Substitutions in a minibinder against a Saccharomonospora DegV family protein

An arginine flanked by acidic and aliphatic side chains is the most distinctive residue of this site on a DegV family protein from Saccharomonospora. The binder has 64 residues. No experimental measurements are involved: all structures and binding effects are computational predictions.

Target sequence: MPVAVITDSTACLPQQLTAQWGISVVQVQIETADRVDDESRYDRDDLIGRIRSGEHVRTRPPDPGAFFWTFQDAVSAGADAIVSLHISRTMSATAEAARQAAEQVNVPVHVVDSATTSMSLGFAALSAARAAAAGGSARRVLD

Starting binder: HIYTDKEIKIYEKAQKYYGKKLKKKLSKTDDPDEKERLTLLFQLLFKSFMETGNPKDLEEFLDQ

Structure prediction before any mutation:
Amino acid sequence: MPVAVITDSTACLPQQLTAQWGISVVQVQIETADRVDDESRYDRDDLIGRIRSGEHVRTRPPDPGAFFWTFQDAVSAGADAIVSLHISRTMSATAEAARQAAEQVNVPVHVVDSATTSMSLGFAALSAARAAAAGGSARRVLD
Amino acid sequence: HIYTDKEIKIYEKAQKYYGKKLKKKLSKTDDPDEKERLTLLFQLLFKSFMETGNPKDLEEFLDQ
Repeated sequence: MPVAVITDSTACLPQQLTAQWGISVVQVQIETADRVDDESRYDRDDLIGRIRSGEHVRTRPPDPGAFFWTFQDAVSAGADAIVSLHISRTMSATAEAARQAAEQVNVPVHVVDSATTSMSLGFAALSAARAAAAGGSARRVLD
Repeated sequence: HIYTDKEIKIYEKAQKYYGKKLKKKLSKTDDPDEKERLTLLFQLLFKSFMETGNPKDLEEFLDQ
């Protein structure tokens, strides 16, 4: 039973690591002075420079459709269940956007609201992906 | 490059160590915009650290 593991870009996982473990990453929106776009569309060194120079760089929740398409892509690839991990609902609307998208998907979607900081989210997602790769059920992946 | 289990453990320990330093840095301000700025900067620098293995920029940020 393939379980797809999904998280968002606040998990701080490099793309090479998420690709290695098959983790799908929904991009938060980054607002700079001149545009709003997915985090992945920015050059990281450019973002770092803007923030250090005092530019108001803000994060926004992922676009609501991005969760839906990410979930649907996982289902099309053969996933029987989805585990979607995000930071605390009190810190971000991201988990709620994931829950709304989950209503439109034809497999069980387990949206997990981590009470921990975003740095711990990445390693929770890795742990979930390792369990899924070992053939774990959605219940074991959630553990 | 393929991340080994050993590398992942090293980065997990590093995340806990540097995450504590970030929490301390965040506690020195009540400004939510400053907290957001520091948190985003940390995330970007930590991701670069995981890719390069070089914590220098991350450490300089946290030690300021």

The binder's second helix lies across that arginine, target R44, and the nonpolar target residues I48 and I51. Its first helix meets target M119 and F123. Each step is compared with the current lead, initially the starting binder, and substituted positions always belong to the binder.

Step 1. Together, R to Y at position 37, F to Y at position 42 and K to D at position 47 are predicted to be strongly deleterious. Y37 still rests on target I51, but Y42 loses target M119. The short D47 gives up the lysine's salt bridge to target E39 and most of its packing around target C12, P14 and R44. Either loss could contribute.

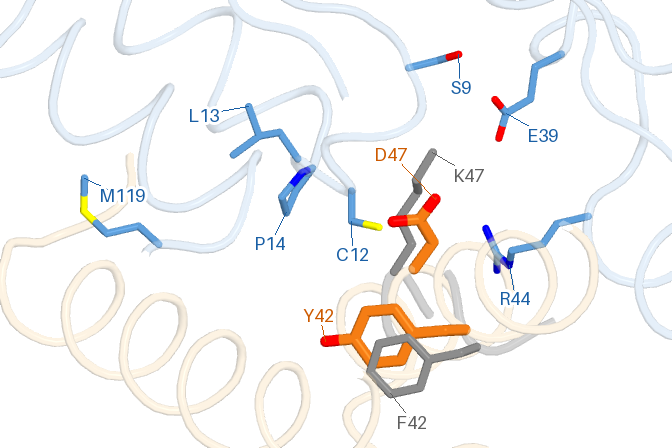
K to D at position 47 and F to Y at position 42 near target C12, E39, R44 and M119, with old side chains gray, new ones orange and target residues blue. Here and below, any dashes link polar atoms that lie close in one sampled model; the description keeps to bonds found in a majority of the models.

Step 2. Q to E at position 15, L to S at position 22 and M to P at position 50 are computed to be highly unfavorable. The original side chains covered target M119, F123 and P14, whereas the variant cannot be placed reliably on the target. Lost nonpolar surface or a proline-distorted helix may be responsible.

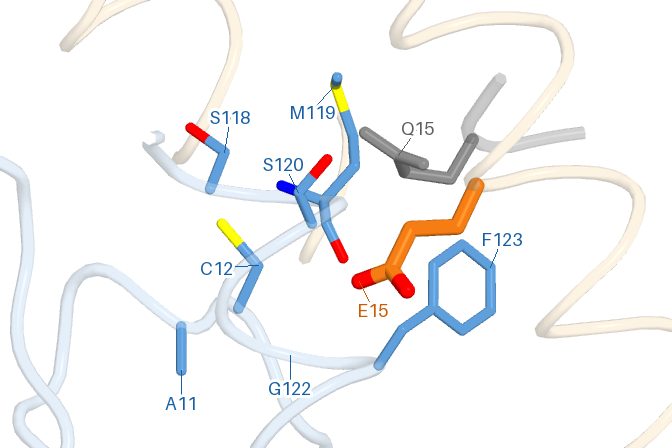
Q to E at position 15, with target M119 and F123.

Step 3. D to N at position 33, L to M at position 45 and D to E at position 57 are predicted to be neutral. N33 loses the salt bridge to target R58, M45 keeps the contact with target I48, and E57 pairs with target R44. Gains and losses may cancel, and the lead is unchanged.

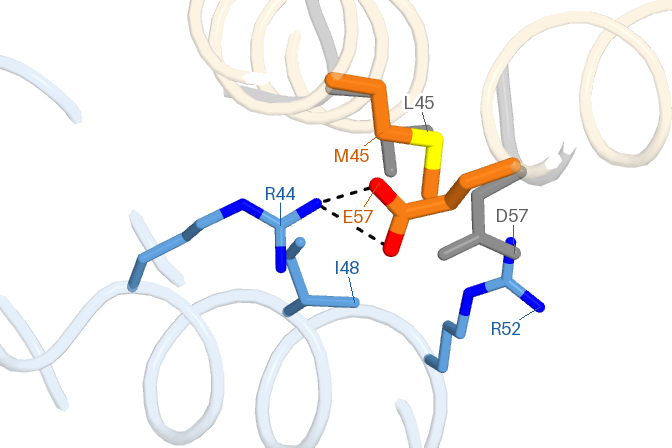
L to M at position 45 and D to E at position 57, with target R44, I48 and R52.

Step 4. Q to R at position 43 is predicted to be beneficial. The glutamine touched target C12 and hydrogen-bonded to target S118. The arginine lies against target T10 and S118, hydrogen-bonds to the target backbone at S9 and pairs with target E39, which binder K47 releases. Its reach and positive charge appear to suit this polar recess. This variant becomes the current lead.

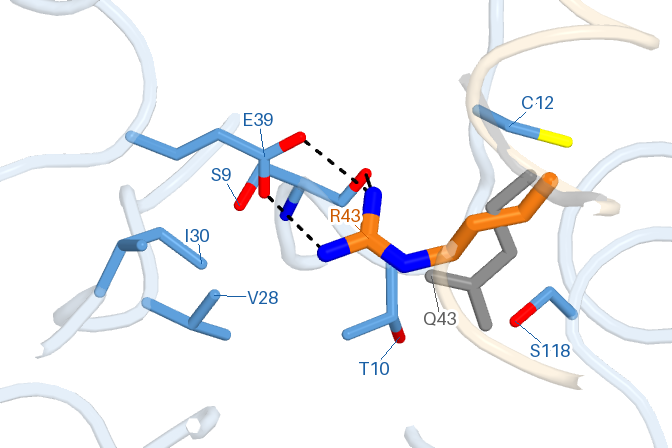
Q to R at position 43, with target S9, T10, E39 and S118.

Step 5. Combining R to Q at position 43, L to Q at position 44 and S to N at position 48 is predicted to be harmful. Q44 adds a hydrogen bond to target E39, and N48 bonds to target D45 as well as R44. These gains apparently fail to offset the loss of the arginine, whose value step 4 isolates.

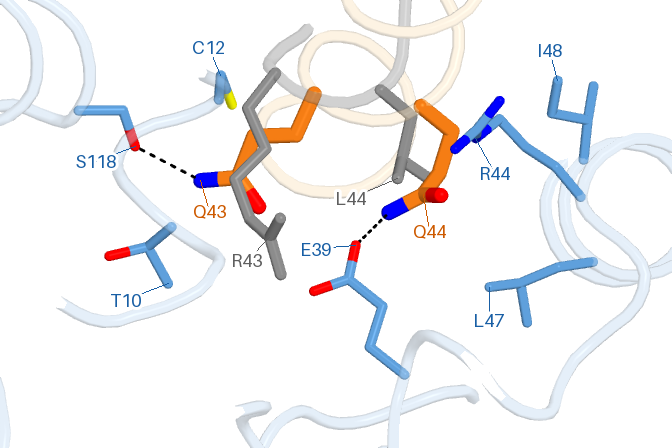
R to Q at position 43 and L to Q at position 44, with target E39, R44 and S118.

Step 6. Q to V at position 15, E to Y at position 36 and S to T at position 48 are computed to be unfavorable. V15 retains target M119 but no longer reaches F123. Y36 hydrogen-bonds to target T59 but trades the salt bridge with target R58 for packing. T48 preserves the bond to target R44, so the other substitutions are likelier causes.

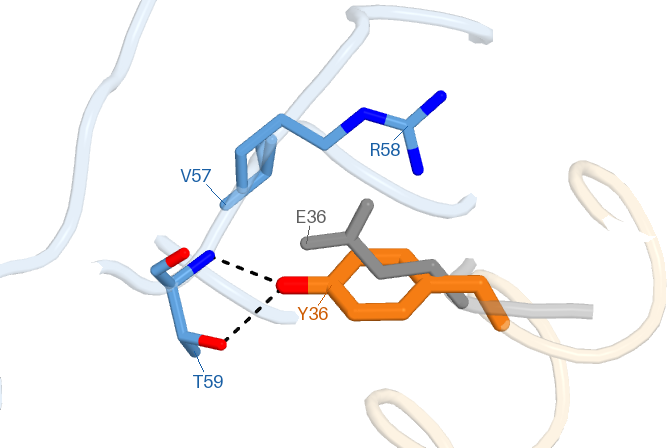
E to Y at position 36, with target R58 and T59.

Step 7. D to E at position 33 is predicted to be harmless. The salt bridge to target R58 gives way to a glancing contact with target H56, suggesting that this ion pair matters little. The lead keeps aspartate.

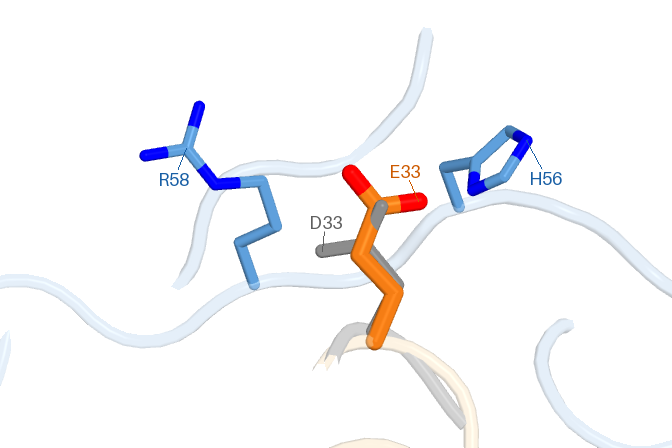
D to E at position 33, with target H56 and R58.

Step 8. The charge reversal E to R at position 12 is computed to be neutral. Both residues lie against target F123, presumably through their methylene groups, which would explain the indifference to charge. The substitution is not adopted here.

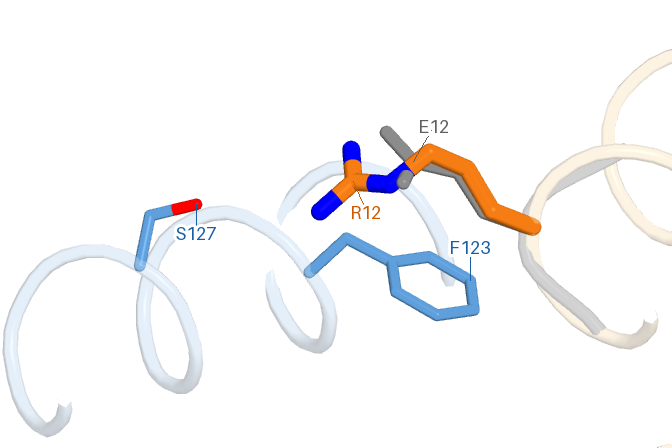
E to R at position 12, with target F123 and S127.

Step 9. L to Q at position 40, L to I at position 44 and E to Q at position 51 are predicted to be very harmful. Q40 leaves target I51 and hydrogen-bonds to target T59 and the V57 backbone. I44 keeps the leucine's partners, while Q51 loses the salt bridge to target R44. The new hydrogen bonds seem a poor exchange for nonpolar packing and an ion pair.

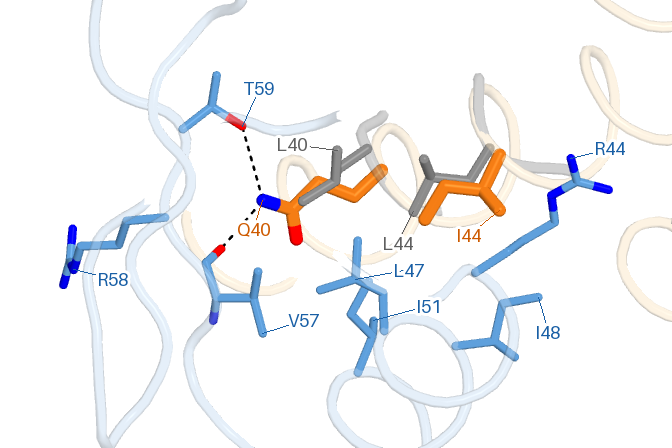
L to Q at position 40 and L to I at position 44, with target R44, I48, I51, V57 and T59.

Step 10. I to N at position 2, E to R at position 12 and S to N at position 48 are computed to be favorable. N2 sits more closely against target Q20, and R12 stays on target F123. Where serine bonded only to target R44, the longer amide of N48 also engages target D45. That is a plausible source of the gain, although it is not isolated. All three substitutions enter the current lead.

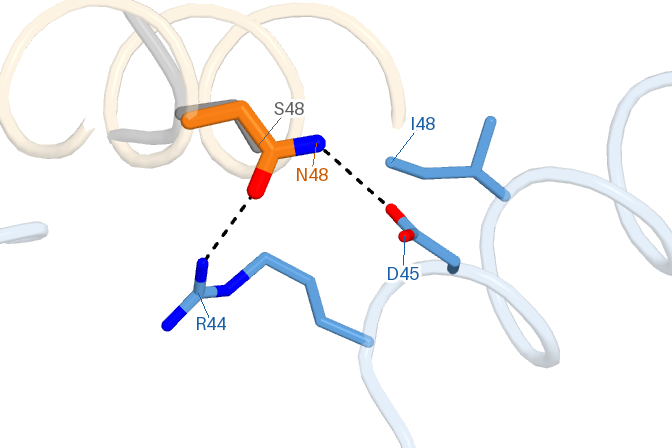
S to N at position 48, with target R44, D45 and I48.

Step 11. E to L at position 36 is predicted to be deleterious. The glutamate paired with target R58 and accepted a hydrogen bond from the target backbone at T59. Leucine can do neither and finds no stable partner, so this strand edge appears to need a polar group.

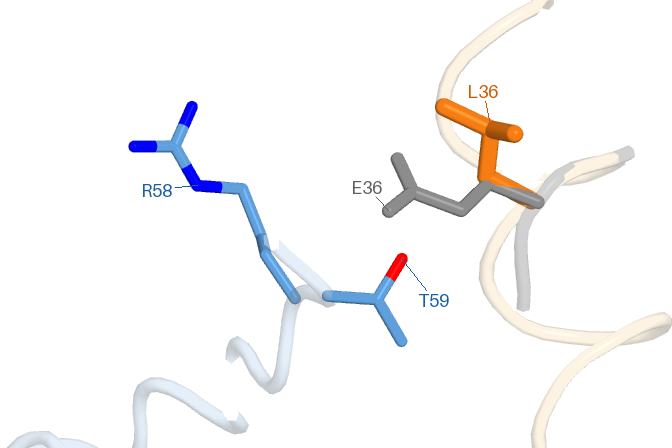
E to L at position 36, with target R58 and T59.

Step 12. Applied to the newer lead, D to E at position 33 is predicted to be neutral. Here E33 keeps the salt bridge to target R58, while binder E36 loses its own and gains a hydrogen bond to target T59. The acids seem able to share these roles, and the lead stands.

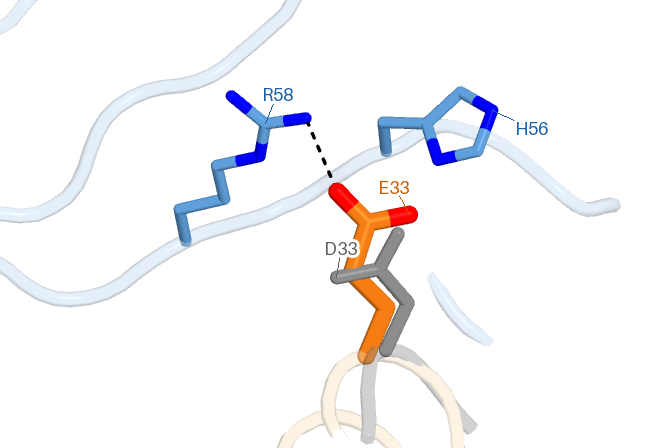
D to E at position 33, with target H56 and R58.

Step 13. I to L at position 8, D to E at position 33 and L to F at position 44 are computed to make no appreciable difference. L8 adds target L17 to its contact with L126, and F44 extends to target L47 and I51. Both E33 and binder E36 lose their pairing with target R58, possibly offsetting the added packing. Nothing is carried forward.

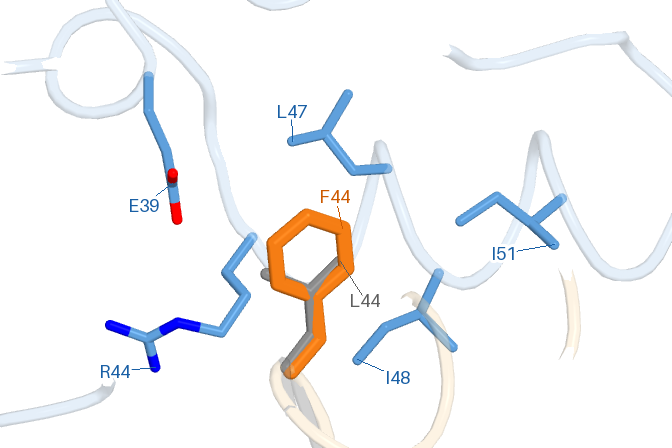
L to F at position 44, with target R44, L47, I48 and I51.

Step 14. D to S at position 31 is predicted to be harmless. Neither residue engages the target from this loop, and the aspartate stays.

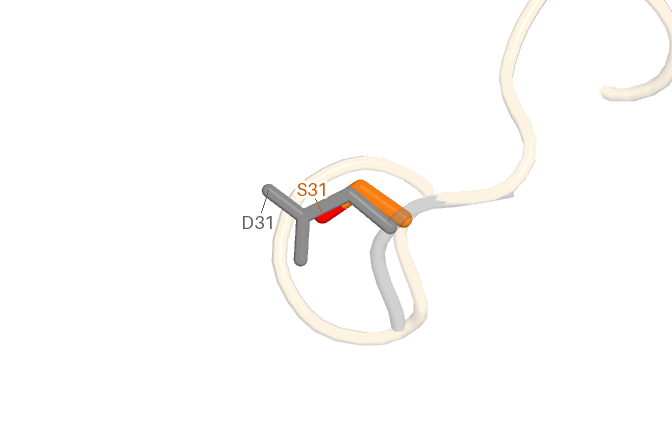
D to S at position 31, with no target residue near enough to draw.

Step 15. Y to R at position 17 is computed to be neutral. This first-helix position makes no sustained target contact before or after, and the tyrosine is retained.

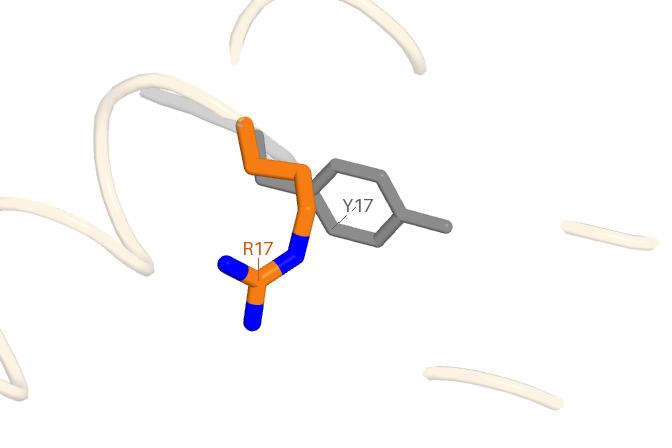
Y to R at position 17, with no target residue near enough to draw.

Step 16. I to L at position 8, L to F at position 44 and E to D at position 60 are predicted to be neutral. L8 shifts from target L126 to L17, F44 again adds target L47 and I51, and position 60 remains outside the interface. The ring apparently fits without offering an advantage, so the lead is kept.

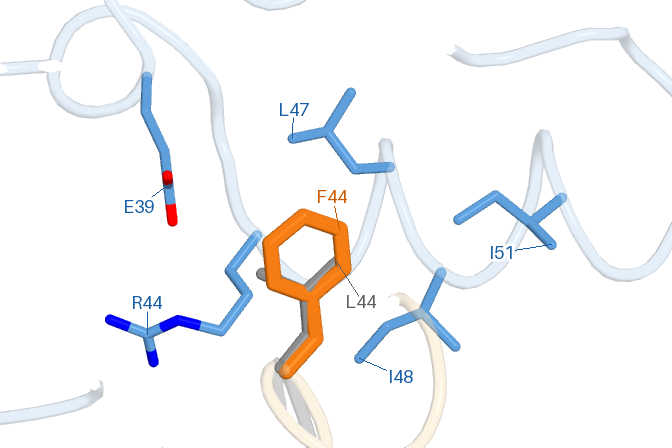
L to F at position 44, with target R44, L47, I48 and I51.

Step 17. Q to L at position 15, Y to R at position 17 and N to T at position 48 are computed to be unfavorable. L15 keeps target M119 and F123, and R17, neutral on its own, remains unengaged. T48 loses the bond to target D45, while binder N2 and Y3 lose some packing around target P14, Q16 and Q20. Either loss may explain the decline.

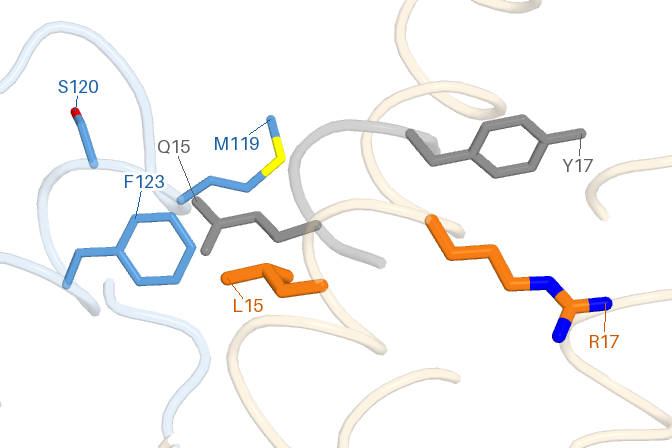
Q to L at position 15 and Y to R at position 17, with target M119, S120 and F123.

The best design is the lead from step 10, carrying N2, R12, R43 and N48. Its interface is modelled with confidence, and it is predicted to be a large improvement on the start.

Final binder: HNYTDKEIKIYRKAQKYYGKKLKKKLSKTDDPDEKERLTLLFRLLFKNFMETGNPKDLEEFLDQ

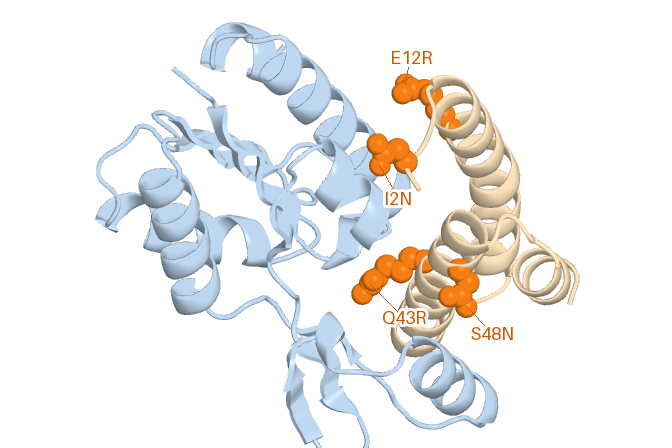
The final complex, with the target pale blue, the binder pale orange and side chains that differ from the start as orange spheres.

The predictions most clearly favor arginine at binder position 43, reaching target S9 and E39, and glutamate over leucine at position 36, beside target R58 and T59. Combined substitutions give weaker support to N48 bridging target R44 and D45, E51 pairing with target R44, and K47 lying against target C12.

Nonpolar side chains appear preferred at binder positions 40, 44 and 45, over target I48 and I51, as does F42 against target M119. Position 44 accepts leucine or phenylalanine and position 45 leucine or methionine, while positions 12, 17, 31 and 33 tolerate the changes tried. The predictions discourage removing the charges at 36 and 43 and, less certainly, placing a polar residue at 40, aspartate at 47 or proline at 50.